The binder covers a methionine-rich, largely helical patch, bordered by acidic side chains, on phosphoenolpyruvate--glycerone phosphotransferase from Eubacteriales. All structures and outcomes here are computed, reflecting the predicted quality of the interface with no experiment behind them.

Target sequence: MVGIVIVSHSEKIAEGVKEVAEQMVPEVKIYSAGGTDDGRIGTDAMKISAAIENAFDKDGVILLFDLGSSLMNAEMAIEFLDEDIKSKVEIIDAPLVEGTIVTAVYASMNKTIEEIKDNLKSMSLNKY

Starting minibinder, 72 residues: SLSPADLKLLEMREIVLDVIDRAKTVAQVRKFEKGFLSMAQEMKAQVDPGVRERAVQQIRDAAAGRIAQLRQ

Predicted complex (target, then binder):
Amino acid sequence: MVGIVIVSHSEKIAEGVKEVAEQMVPEVKIYSAGGTDDGRIGTDAMKISAAIENAFDKDGVILLFDLGSSLMNAEMAIEFLDEDIKSKVEIIDAPLVEGTIVTAVYASMNKTIEEIKDNLKSMSLNKY
Amino acid sequence: SLSPADLKLLEMREIVLDVIDRAKTVAQVRKFEKGFLSMAQEMKAQVDPGVRERAVQQIRDAAAGRIAQLRQ
């Protein structure tokens, strides 16, 4: 099953989105990576990298993010991963809440990263 | 002057310097250093060689310094 990581400048936002998605799709693997390591507003490449490793299995991981300013830390966090994990991680531009729920539903249906990515394209916010 | 690619590499250097400074194990430091070197190699064609070489050396020096601290 594809795992999910929620990247946000706010720990509370990431946890809240995770809670809603888990309520709707209890079997999904979702990890939050919100805020800095000391609980302030921001993103943290170390937290993101650890969350990806926790969410990872053979089917890979999708990252969703709140704002375009999260991308640099998310990209760097992916570079910290072992090559076999790194090749199966995708950052997806979609609305954070709706995109996470849609991703969780498709992950629970055993859709691949590529299939999920294709289904999310219509939701893009051009945060890149 | 610095290109957009040069600026991106320097911003990633700052991210990696921060995580190296907060690393708790030698294995973490080596993982963070390797991540930056991988990114710098991916950007090689877009980044000024002098900017890239200086940034890589700064990360190597920070990693060595942090490893020395962790072994005390």

The target's M46, M72, M76 and F80 form the hydrophobic middle of the patch, with D37, D44, E53, E75 and E79 around it. The binder's helix 1 runs from M72 to M46, where its R22 pairs with the target's D37 and D44, while helix 2 lies along E79 and F80. Each variant is made from the best design so far, the template, and compared with it. Mutations always refer to the binder.

## Variant 1: E11Q

E11, on helix 1, rests against the target's M72. Replacing its carboxylate with an amide is predicted to be neutral, and the template stays as it is. Q11 keeps the contact, although the binder's K8 loses its own with M72. The charge at position 11 seems to matter little.

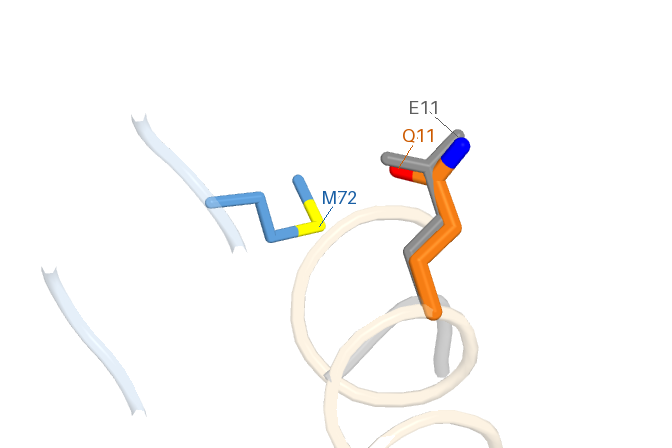
E11Q beside the target's M72, with the old side chain in gray, the new one in orange and the target in blue. These views use one predicted model apiece and draw its polar contacts as dashes; the discussion ignores those that don't recur across predictions.

## Variant 2: E42K

On helix 2, E42 forms a salt bridge with the target's K86 but also sits close to the like charge of its E79. The charge reversal outperforms the template in silico and is carried forward. K42 gives up K86, lies against E79 and forms a salt bridge with it. Turning a repulsion into an attraction probably more than repays the lost pair.

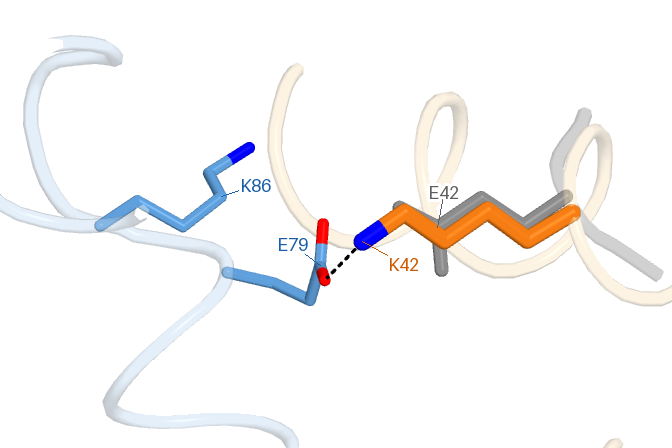
E42K with the target's E79 and K86.

## Variant 3: K31L

K31, on helix 2, pairs with the target's E53 in the starting model, though in the current template its contact is with F80. Leucine is predicted to be deleterious. L31 only grazes F80, which suggests that lysine's long, flexible chain reaches the ring better than a shorter, branched one.

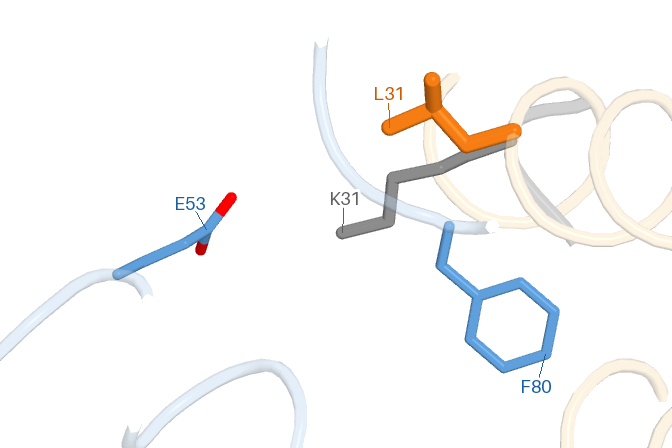
K31L with the target's E53 and F80.

## Variant 4: F32W

The ring of F32, on helix 2, packs against the target's M46 and F80. With tryptophan in its place, the design underperforms severely in silico. The binder cannot be placed reliably, so there are no new contacts to interpret. The indole may simply be too large for the space.

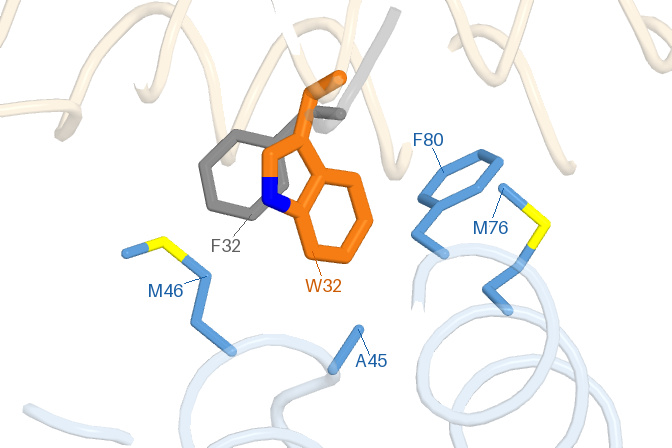
F32W among the target's A45, M46, M76 and F80.

## Variant 5: G35N

G35 lies where helix 2 passes the target's M76, E79 and F80, making only faint contact with them. Asparagine here is predicted to be strongly deleterious. N35 hydrogen-bonds to the backbone of E79, and the binder's K31 gains a hydrogen bond to the backbone of F80 and a salt bridge with the target's D82. On helix 1, however, K8 and M12 lose the target's E75, and V16 loses M76. The added side chain seems to shift the binder at the expense of that helix.

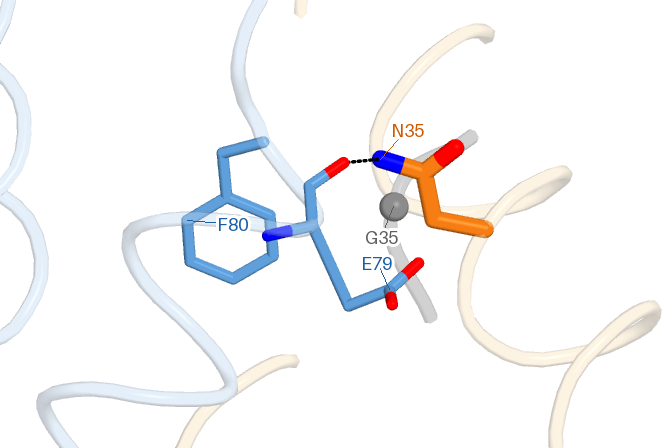
G35N with the target's E79 and F80.

## Variant 6: F32H

Histidine puts a smaller, more polar ring where F32 meets the target's M46 and F80. The variant underperforms by a wide margin in silico. H32 retains F80 but loses M46, so aromatic character alone is apparently insufficient. Ring nitrogens may also be costly to shield from water between hydrophobic neighbors.

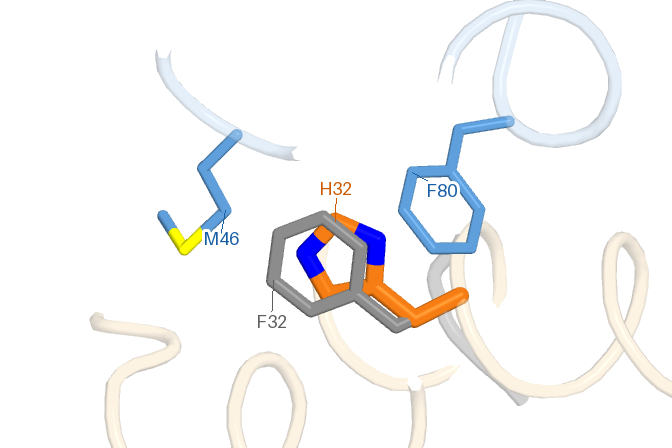
F32H with the target's M46 and F80.

## Variant 7: G35I

Isoleucine adds a branched hydrocarbon where G35 skims the target's M76, E79 and F80. The predicted effect is strongly deleterious. I35 packs against E79 and F80, but helix 1 loses the same contacts with E75 and M76 as it does with asparagine. Similar damage from a polar and a nonpolar residue points to bulk as the cause.

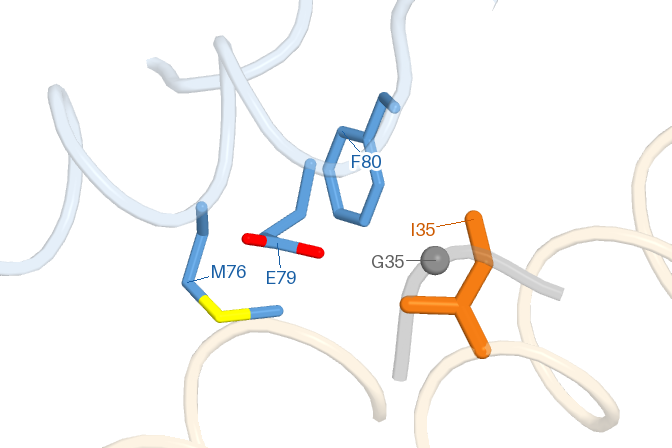
G35I with the target's M76, E79 and F80.

## Variant 8: M12Y

In the template, M12 on helix 1 lies across the target's M72, E75 and M76. Tyrosine is predicted to be beneficial, and the template now carries M12Y/E42K. Y12 keeps all three contacts and adds a hydrogen bond to E75. Elsewhere on the binder, M39 gains packing against E75, while K8 loses its salt bridge to it. Tyrosine probably suits this boundary because it offers a ring to the methionines and a hydroxyl to the acidic rim.

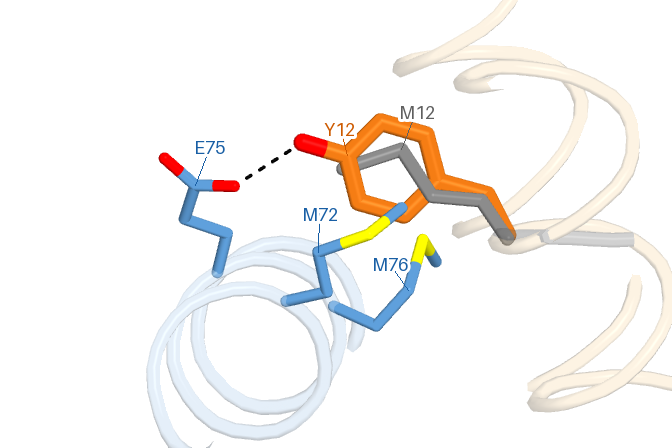
M12Y with the target's M72, E75 and M76.

## Variant 9: E11V

Valine makes position 11 short and hydrophobic where glutamate leans on the target's M72. It underperforms the new template in silico. V11 still touches M72, so the contacts do not explain the drop. One possibility is that a beta-branched residue sits less comfortably in the helix.

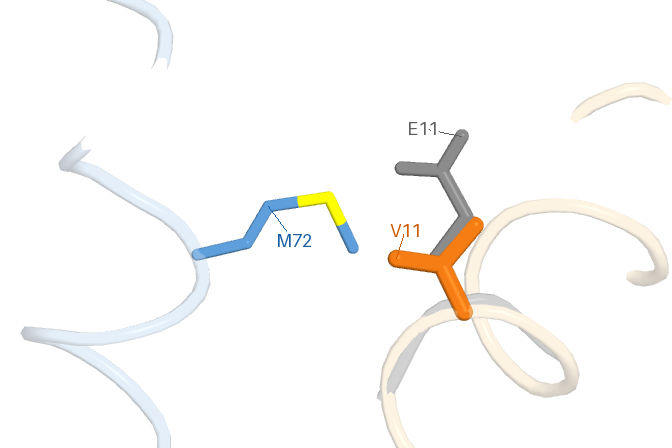
E11V beside the target's M72.

## Variant 10: E11G

Glycine removes the side chain with which E11 meets the target's M72. The mutation is predicted to be neutral and is not carried forward. G11 hardly reaches M72 and the binder's K8 loses that contact, while its R22 gains packing against the target's D37. The contact from position 11 looks dispensable, although the gain at R22 could mask a small cost.

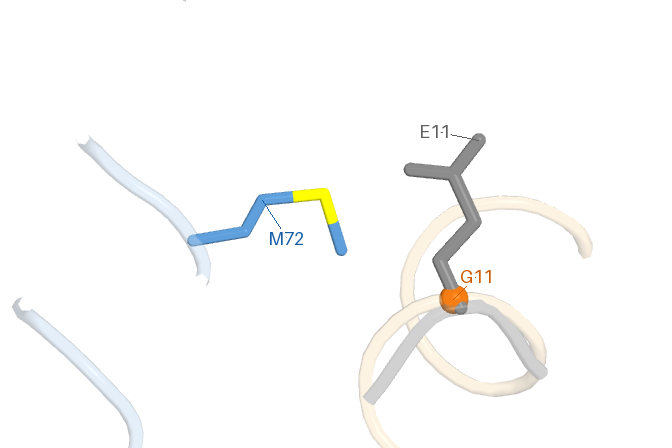
E11G beside the target's M72.

## Variant 11: E11F

Here a large aromatic ring replaces E11 next to the target's M72. In silico, the result underperforms the template. F11 packs against the same methionine, and the contacts again offer no explanation. With glutamine and glycine tolerated but valine and phenylalanine disfavored, this may be an exposed position where extra hydrophobic surface is poorly buried.

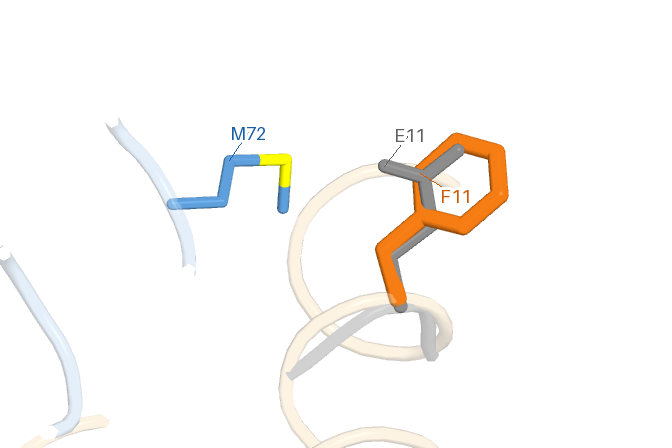
E11F beside the target's M72.

## Variant 12: G35Y

Tyrosine replaces G35, which only brushes the target's M76, E79 and F80. This is predicted to be highly deleterious. No trustworthy arrangement of the complex emerges. The likely reason is that helix 2 runs too close to the target to admit a ring.

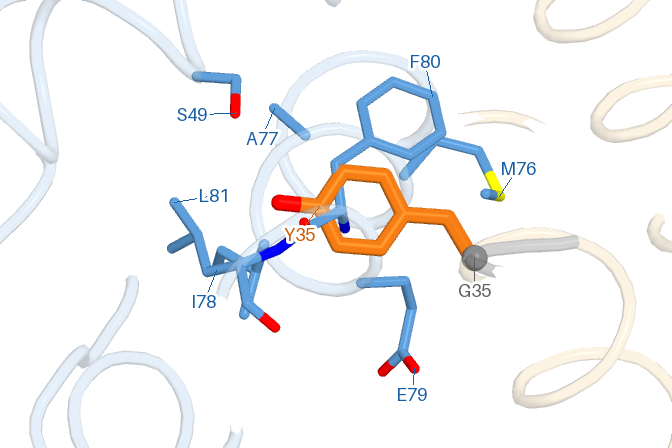
G35Y laid onto the template's pose, with the target's S49, M76, A77, I78, E79, F80 and L81.

## Variant 13: G35I

Isoleucine again replaces the glycine facing the target's M76, E79 and F80, now with Y12 in the binder. It greatly underperforms in silico. I35 contacts E79 and F80, and the binder's K31 hydrogen-bonds to the backbone of F80. On helix 1, V16 loses both M76 and F80, and R22 loses its salt bridge with the target's D37. The details differ in this background, but bulk on helix 2 still appears to pry helix 1 away.

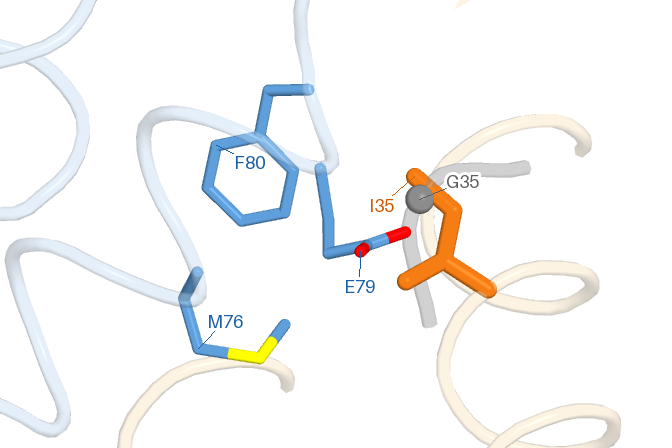
G35I with the target's M76, E79 and F80.

## Variant 14: V16R

V16, on helix 1, sits against the target's M76 and F80. Arginine is predicted to be severely deleterious, and leaves the binder's placement uncertain. A long, charged side chain in the hydrophobic middle of the site would presumably lack both room and solvation.

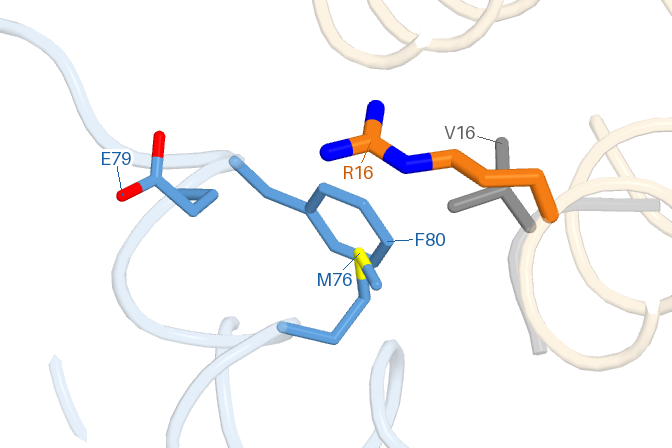
V16R with the target's M76, E79 and F80.

## Variant 15: F32P

Proline takes away the ring with which F32 spans the target's M46 and F80. This variant underperforms in silico. P32 touches only F80, and three other binder residues lose packing on the target: K8 with M72, R22 with M46 and K31 with F80. Shorter reach probably contributes, and proline may also disturb helix 2.

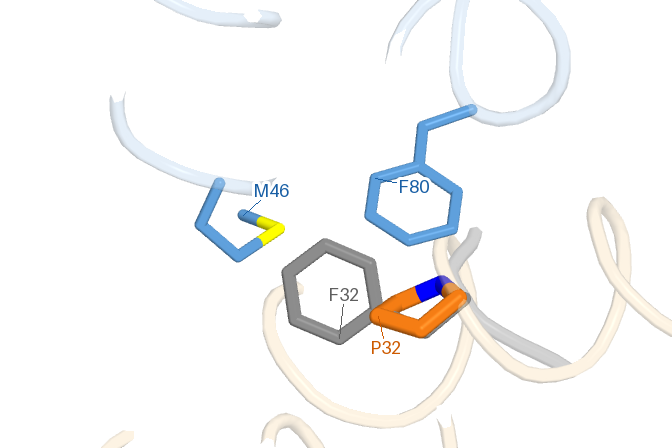
F32P with the target's M46 and F80.

## Variant 16: F32Q

Glutamine offers a flexible, polar chain in place of the F32 ring against the target's M46 and F80. The change is predicted to be deleterious. Q32 keeps F80 alone, while along helix 2, K31, M39 and K42 lose packing with the target's F80, E75 and E79, respectively. Histidine, proline and glutamine all forfeit M46, a plausible shared cause, though it does not explain the differing sizes of their penalties.

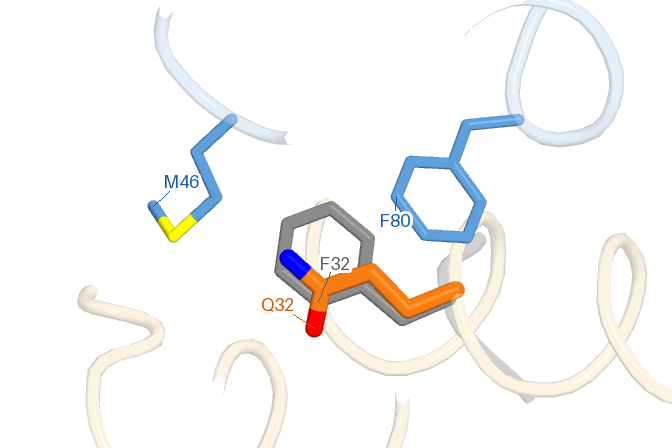
F32Q with the target's M46 and F80.

## Variant 17: K31L

Leucine replaces K31 beside the target's F80, this time in the M12Y/E42K template. It underperforms in silico here too. L31 does pack against F80, although the binder's K42 loses its packing with the target's E79. Poor reach therefore cannot account for both leucine results. The common factor may be the loss of a positive charge near an acidic surface.

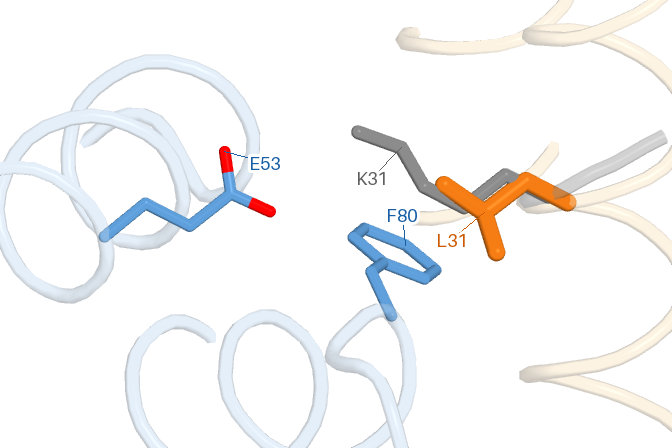
K31L with the target's E53 and F80.

## Variant 18: F36I

F36, on helix 2, makes only glancing contact with the target's M76. Isoleucine is predicted to be deleterious. I36 packs more fully against M76, and the binder's R22 gains packing with the target's D37, so the interface contacts do not account for the result. The phenylalanine may instead help hold the binder's own helices together.

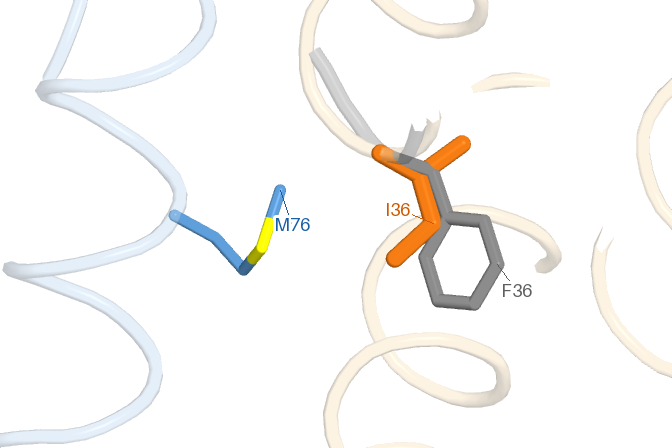
F36I beside the target's M76.

## The resulting design

The best design is M12Y/E42K, which far outperforms the start in silico and has a confidently predicted interface.

Final sequence: SLSPADLKLLEYREIVLDVIDRAKTVAQVRKFEKGFLSMAQKMKAQVDPGVRERAVQQIRDAAAGRIAQLRQ

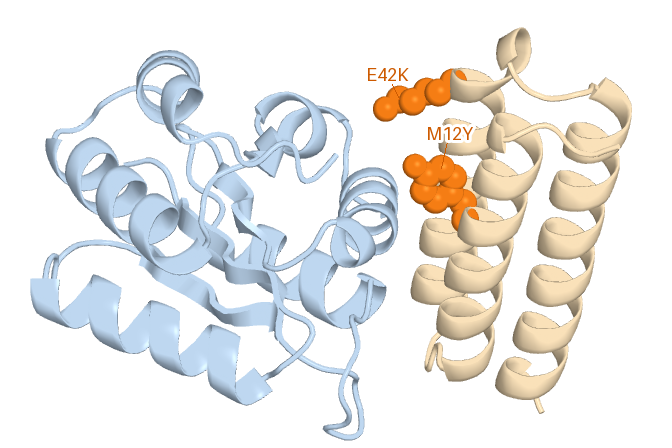
The whole final complex, with the target in pale blue, the binder in pale orange and the side chains from M12Y/E42K as orange spheres.

## What this target wants

The predictions favor a closely fitted hydrophobic center. The binder's I15, V16, V19, F32 and M39 cover the target's M46, M72, M76 and F80. Of the residues tried at position 32, only phenylalanine is confidently modelled against both M46 and F80. Position 35 does best as glycine, probably because that lets both helices settle on the target together.

At the rim, they favor partners for the target's carboxylates: tyrosine at 12 to cover methionines while hydrogen-bonding to E75, and lysine at 42 to pair with E79. Lysine is also preferred over leucine at 31. The binder's R22 pairs with D37 and D44, and its S38 hydrogen-bonds to E79, but these two, like I15, V19 and M39, are untested by mutation.

The computed results argue against bulk at 35, arginine at 16, an acid facing the target's E79, valine or phenylalanine at 11, and isoleucine at 36. They also argue against judging a mutation by its own new contacts, since on this surface a local gain on one binder helix can come with losses along the other.